Scientist: An aspartate sits in a loop of the target, just ahead of a run of charged residues, and an antibody Fv meets it with a backbone hydrogen bond. The target is a TFIIB cyclin-like domain-containing protein from flowering plants.

Its sequence is: MFVWNKSITPCRRSTISVAAAVIYIISQLSDERKLLKDISLATGVAEGTIRNSYKYLYPYVSRLIPSWYAKEEDLKNLSSP

The starting Fv, numbered sequentially along each chain, is: VH: EVQLVQSGAEVKKPGASVKVSCKASGYSPAGPLIHWVRQAPGQGLEWMGRIDFINGATNYAQKFQGRVTMTRDTSISTAYMELSRLRSDDTAVYYCARKSLLYWGQGTLVTVSS VL: QSVLTQPPSVSEAPRQRVTISCSGSSSNIENTYVHWYQQLPGKAPKLLIYYDDNRSAGVSDRFSGSKSGTSASLAISGLQSEDEADYYCAALDSRTKRAVFGGGTKLTVL

A model of the two together, with the target as the first chain:
């Protein structure tokens, strides 16, 4: 279960842009990490917009990603924003 | 920090079997695949197969079909690779790896000699 | 033999820059991610670069990875004698989830 915290994301970002960035994070932690272009195609969110949302979410990944899904050490291997 | 700890080196005779263990510390259900890779002396890296640690499903490289068996024991967070009918060209360091090959065990030397 | 193609060897003078290529296909390099490993003589492979261009912790910024189409490159700038090693690229196959490797490149610093 993944938790969204509105206090972390600025109110000007669209919900779908934040969702696409969360999918990007989840994908990086799986065995089947998807290319950013594939997430962009599937969600309809431009790659640049996904990167910007990812940049905003990145400091909060330990709060966004449940410990039962991925350990703290796994989060350290996420791509740098 | 080391994610995967493998069993110690083994010396085997041709025709024998070897079973290498790979214990994960800090188990995580994201990315359940464990890969096995070997490297013979002076050679490159060779993929042997993978096992899904959660459901036990396996996929073996064709070269090893019929000789390799990959299993796991979820209660002790350990995966196993067993290679049978060993021959001298199976002498290699055997590695387990997780998370799309990001985390590797320290390697297990298996020497096959008469 | 190896699914990904690397030159067997490269050499360059100290303080110079070298690139090591890794050629694959749409089912691996183009549509998955590339990792690079350094293997010092007598040692286990060490992850240098993961997911195309991310450096592992403790890896100098002299090392960088890049990818274009079905080809990937590892660049090493400011070459030092301790960079002499074998370098391997690796990727997953997008259809089978199998790992594929390059044959390795021996780097010599002259």

How do they fit together?

Colleague: Every structure and outcome here is a model's prediction, with nothing measured at the bench. That aspartate is target Asp31, held by the backbone of VH Leu33. VL meets the target's neighboring Glu32, Arg33 and Lys34, while VH also reaches its Trp68, Tyr69, Asp74 and Asn77.

Scientist: What happens with VH glycine 31 to tryptophan, in CDR-H1?

Colleague: Computed binding goes up. Glycine only grazes target Leu29, Ser30 and Asp31, whereas tryptophan packs against all three and hydrogen-bonds to the Leu29 backbone. VH Pro29 loses its packing on target Trp68 and Tyr69, but covering the loop with a broad ring apparently outweighs that. This mutant becomes the running best.

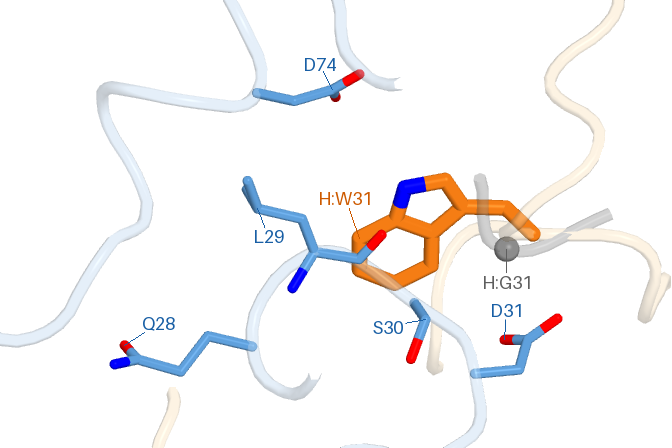
VH glycine 31 to tryptophan beside target Leu29, Ser30 and Asp31, with the old side chain gray, the new one orange and the target blue. Each close-up shows one of several predicted models, with close polar atoms joined by dashes; the text counts only contacts that most of the models share.

Scientist: And VL asparagine 31 to glycine, in CDR-L1?

Colleague: It is predicted to be neutral, so the running best stands. The hydrogen bond to target Lys37 disappears, leaving a faint touch on Leu35. That bond seems to be worth little.

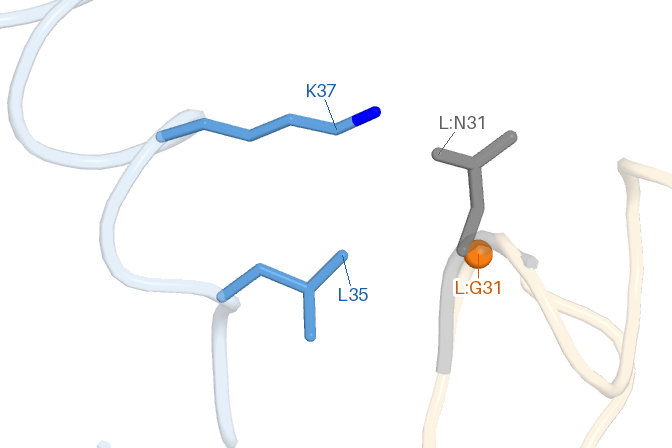
VL asparagine 31 to glycine, with target Leu35 and Lys37.

Scientist: What about VL asparagine 31 to phenylalanine?

Colleague: Predicted affinity again holds level. The ring packs on target Leu35, and VL Glu30 takes over Lys37 with a salt bridge, while VH Ser100 loses its hydrogen bond to target Asp31. The position appears indifferent to size, and asparagine stays.

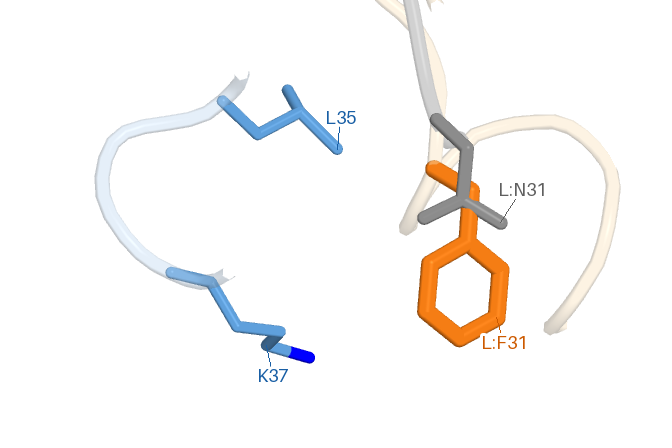
VL asparagine 31 to phenylalanine, near target Leu35 and Lys37.

Scientist: How does VL tyrosine 51 to glutamine fare, in CDR-L2?

Colleague: It comes out far behind the running best in the prediction. Tyrosine packs against target Arg33. Glutamine keeps contact and even adds a hydrogen bond, but VL Tyr33 stops packing on that arginine and VH Ser100 lets go of target Asp31. Arginine's flat, charged end stacks well on aromatic rings, and an amide is probably a poor substitute.

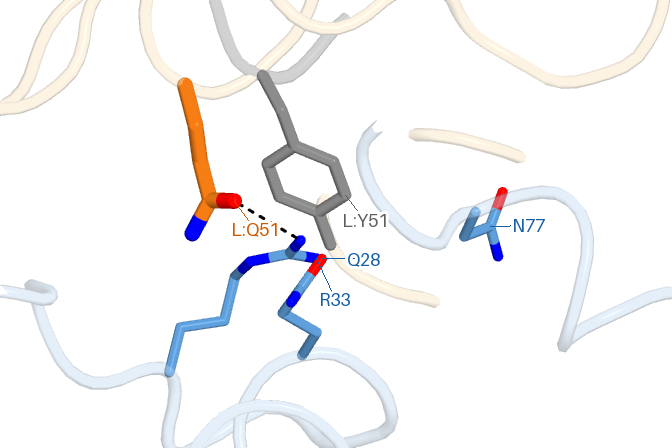
VL tyrosine 51 to glutamine, with target Gln28, Arg33 and Asn77.

Scientist: In CDR-H3, what does VH serine 100 to arginine do?

Colleague: Computed binding goes down sharply. Serine hydrogen-bonds to target Asp31. Arginine instead bonds to the target backbone at Gln28 and Ser30 and packs on Asp31 and Arg33. That puts two positive charges close together, and their repulsion may outweigh the new contacts.

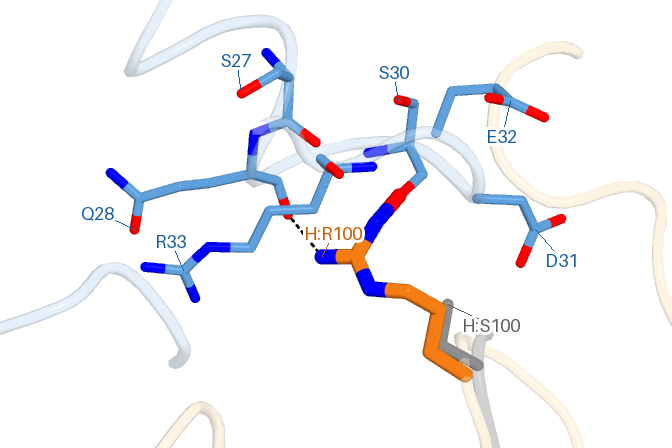
VH serine 100 to arginine among target Gln28, Ser30, Asp31 and Arg33.

Scientist: Suppose we pair VH tryptophan 31 to glycine with VH proline 32 to alanine?

Colleague: The pair is predicted to be deleterious. Alanine trades proline's packing on target Asp31 for a backbone hydrogen bond, and VH Pro29 returns to target Trp68 and Tyr69, but the tryptophan's cover over the loop is gone. That fits the earlier comparison of glycine and tryptophan, though alanine's own effect is unknown.

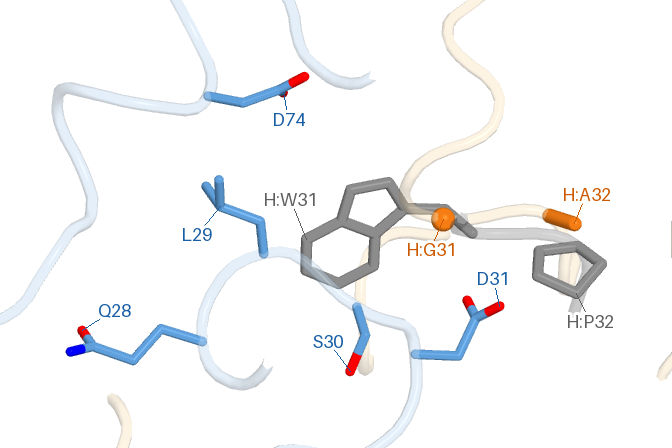
VH tryptophan 31 to glycine and proline 32 to alanine, along target Leu29, Ser30 and Asp31.

Scientist: And VH leucine 102 to glutamate, in CDR-H3?

Colleague: Predicted affinity decreases. Leucine rests against target Asn77, which glutamate hardly reaches. CDR-H1 also loosens, with VH Ala30 and Pro32 losing contacts to target Ser30 and Asp31. A nonpolar side chain likely fits better here than a charge without a partner.

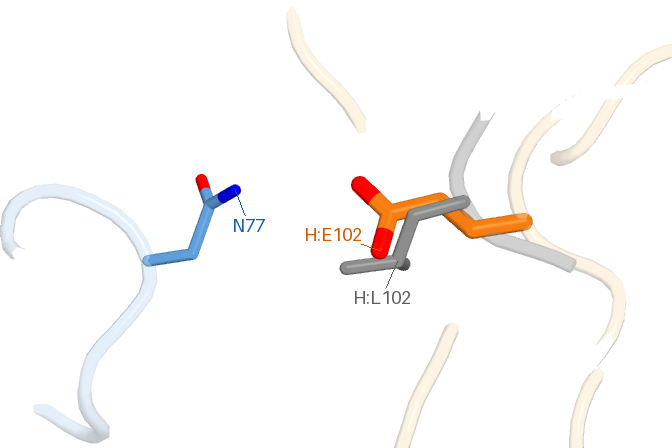
VH leucine 102 to glutamate, next to target Asn77.

Scientist: What comes of VL tyrosine 33 to methionine, in CDR-L1?

Colleague: That mutant comes out behind in the prediction. Tyrosine packs on target Arg33, while the flexible methionine finds no lasting contact. As with VL Tyr51, the arginine seems to prefer a ring.

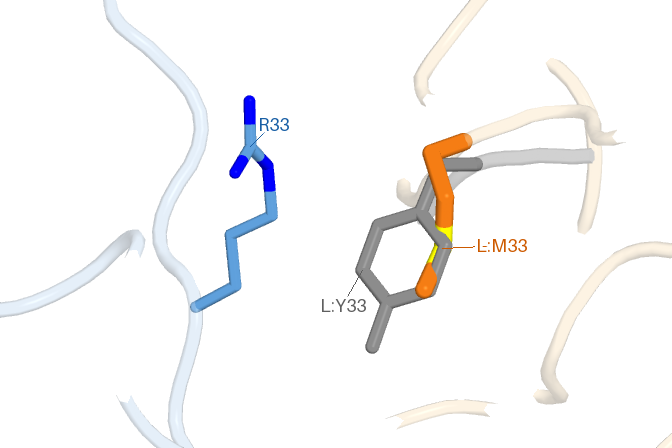
VL tyrosine 33 to methionine, beside target Arg33.

Scientist: How about VH serine 100 to isoleucine with VL tyrosine 50 to leucine, in the framework?

Colleague: Together they are predicted to be strongly deleterious. Isoleucine cannot make serine's hydrogen bond to target Asp31 and only brushes the loop. Leucine gives up most of tyrosine's packing on target Asn77. Both aliphatic side chains engage their polar neighbors poorly, but the loss can't be divided between them.

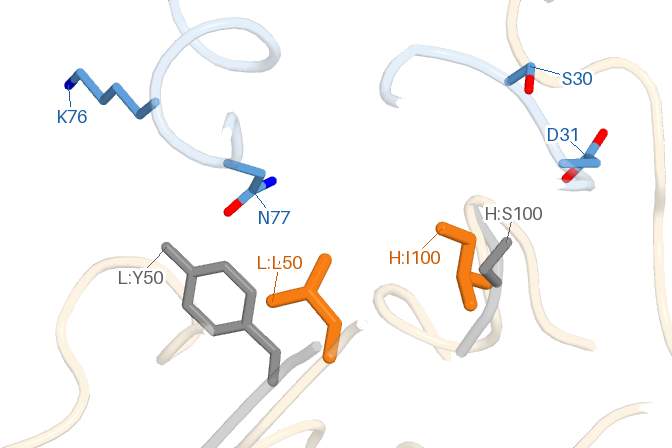
VH serine 100 to isoleucine and VL tyrosine 50 to leucine, with target Ser30, Asp31 and Asn77.

Scientist: And VH proline 32 to leucine alongside VL tyrosine 50 to arginine?

Colleague: Computed binding goes down. Leucine loses most of proline's packing on target Asp31, and arginine replaces the ring's packing on target Asn77 with a hydrogen bond. The salt bridge from VH Lys99 to target Asp74 also breaks. Either change could be responsible, and neither is kept.

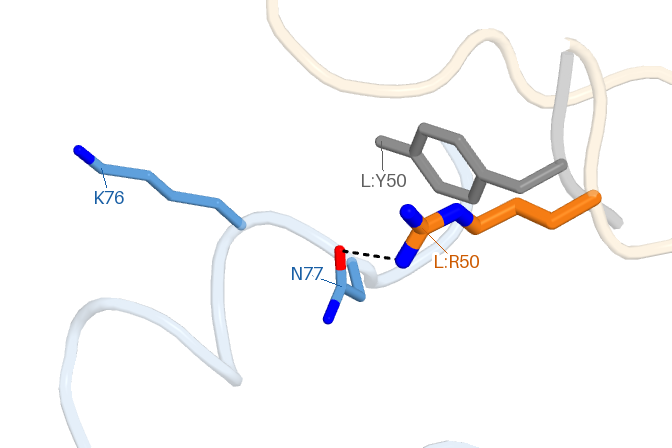
VL tyrosine 50 to arginine, near target Lys76 and Asn77.

Scientist: What does VH alanine 30 to glycine give, in CDR-H1?

Colleague: Predicted affinity increases, making this the running best. Alanine's packing on target Ser30 and Tyr69 goes, but the backbone-to-backbone hydrogen bond with Asp31 remains. VH Pro29 regains target Tyr69, and VL Tyr50 adds a hydrogen bond to target Asn77. Glycine's flexibility may let the loop settle more comfortably around VH Trp31.

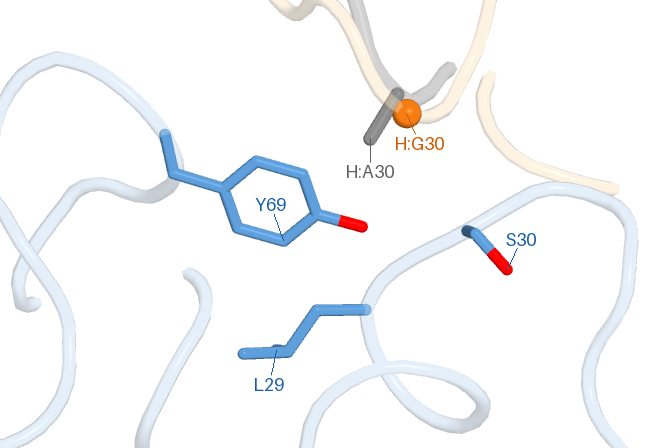
VH alanine 30 to glycine, with target Leu29, Ser30 and Tyr69.

Scientist: On that background, what about VH tyrosine 27 to histidine plus VH tryptophan 31 to tyrosine?

Colleague: The mutant comes out level in the prediction. At 27, both residues merely skim the target near Lys71. At 31, tyrosine still packs on target Leu29, Ser30 and Asp31, and exchanges tryptophan's contact with Asp74 for a hydrogen bond to Asn77. VL Tyr50 loses its hold on that asparagine, so the trades may cancel.

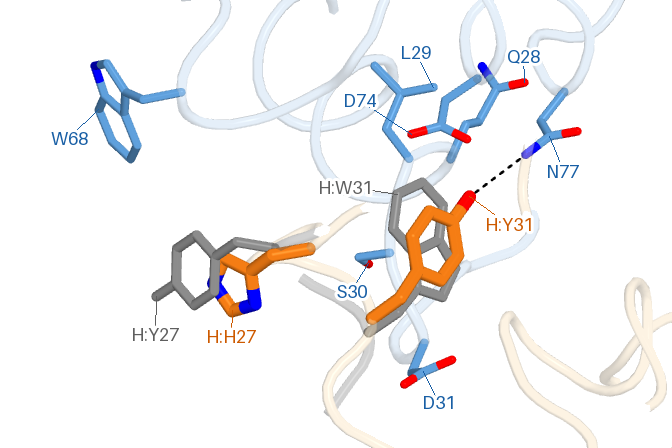
VH tyrosine 27 to histidine and tryptophan 31 to tyrosine, with target Leu29, Ser30, Asp31, Trp68 and Asn77.

Scientist: And VH tryptophan 31 to tyrosine alone?

Colleague: It too is predicted to be neutral. Tyrosine covers the same loop residues and hydrogen-bonds to target Asn77 and the backbone of Gln28 and Ser30, while VL Tyr50 loses its bond to Asn77. Either large ring seems to serve, and the histidine apparently mattered little. The running best keeps tryptophan.

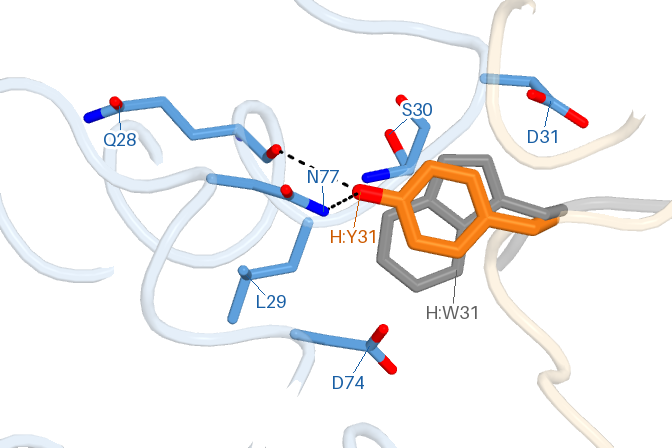
VH tryptophan 31 to tyrosine, among target Gln28, Leu29, Ser30, Asp31 and Asn77.

Scientist: How does VH serine 100 to aspartate do?

Colleague: Predicted affinity decreases. The hydrogen bond to target Asp31 gives way to two neighboring negative charges. With target Asp31 and Arg33 both close, a charge of either sign here probably meets repulsion.

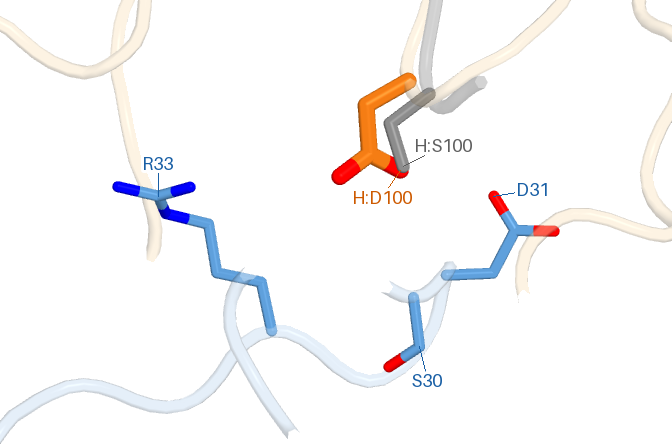
VH serine 100 to aspartate, with target Ser30, Asp31 and Arg33.

Scientist: What about VH glycine 26 to aspartate, in CDR-H1, with VH serine 100 to tyrosine?

Colleague: Computed binding goes up, and both enter the running best. Glycine has no stable contact, whereas aspartate packs on target Lys71, although it lies near the like-charged Asp74. Tyrosine swaps serine's hydrogen bond for packing on target Asp31 and Arg33, and VH Lys99 now packs on target Asp74. An uncharged ring plausibly suits that spot between opposite charges, but neither change can be credited alone.

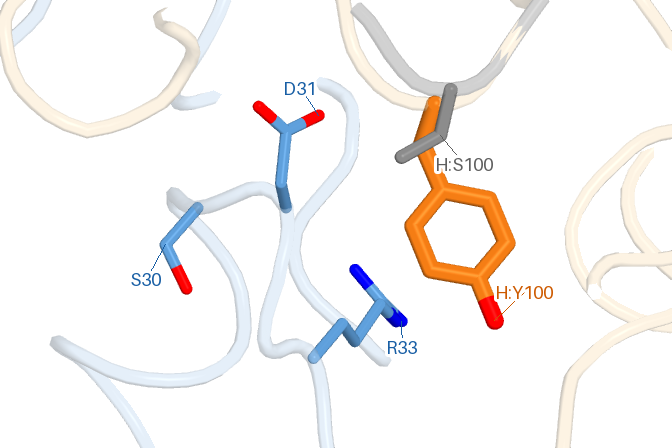
VH serine 100 to tyrosine, beside target Ser30, Asp31 and Arg33.

Scientist: And VH serine 28 to histidine, in CDR-H1?

Colleague: Computed binding goes down a long way. Both residues only graze target Tyr69 and Asp74, so their own contacts don't explain it. VH Trp31 loses a hydrogen bond to the target Ser30 backbone and VH Lys99 its packing on Asp74, suggesting that the bulkier side chain shifts its neighbors.

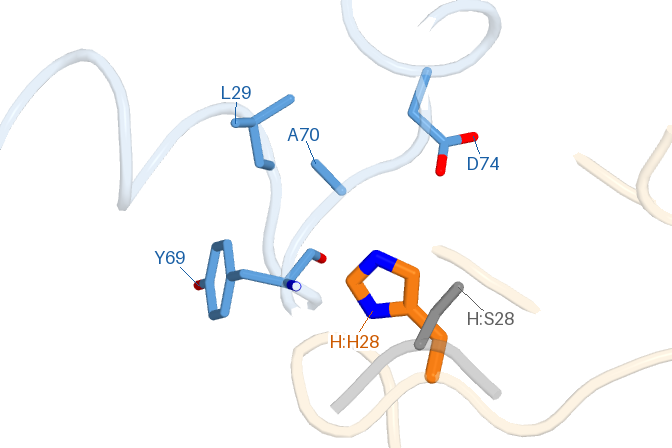
VH serine 28 to histidine, near target Tyr69, Ala70 and Asp74.

Scientist: Which design is best overall?

Colleague: The one carrying VH Asp26, Gly30, Trp31 and Tyr100, with VL unchanged. It comes out far ahead of the start in the prediction, and its interface is modelled with confidence.

Its sequence is: VH: EVQLVQSGAEVKKPGASVKVSCKASDYSPGWPLIHWVRQAPGQGLEWMGRIDFINGATNYAQKFQGRVTMTRDTSISTAYMELSRLRSDDTAVYYCARKYLLYWGQGTLVTVSS VL: QSVLTQPPSVSEAPRQRVTISCSGSSSNIENTYVHWYQQLPGKAPKLLIYYDDNRSAGVSDRFSGSKSGTSASLAISGLQSEDEADYYCAALDSRTKRAVFGGGTKLTVL

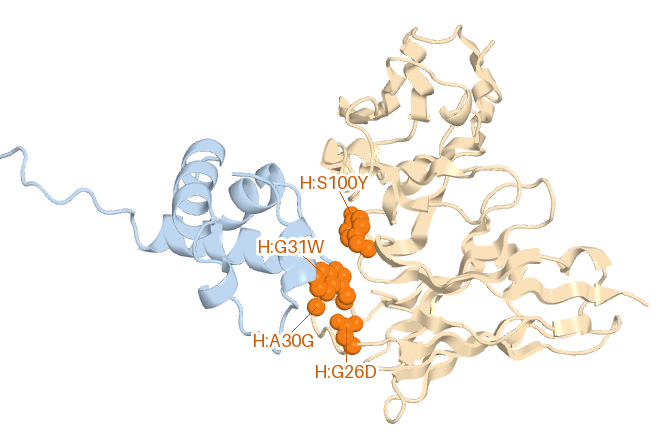
The whole final complex, with the target pale blue, the binder pale orange and side chains that differ from the start as orange spheres.

Scientist: So what does this target want from a binder?

Colleague: The predictions favor covering its loop from Leu29 to Arg33 with aromatic rings. That means tryptophan or tyrosine at VH 31, with glycine before it and backbone hydrogen bonds from VH 30 and 33 to target Asp31. Around target Arg33 they favor VL Tyr33 and Tyr51, plus VH Tyr100, whose support comes only in combination with VH Asp26.

At target Asn77 they favor keeping VH Leu102 and, less certainly, VL Tyr50. The salt bridges from VH Lys99 to target Asp74 and VL Lys97 to target Glu32 are part of the modelled interface, though neither lysine is varied. VL 31 is tolerant. The things to avoid are either charge at VH 100, glutamate at VH 102, a bulky residue like histidine at VH 28, and giving up the rings beside target Arg33, even for an extra hydrogen bond.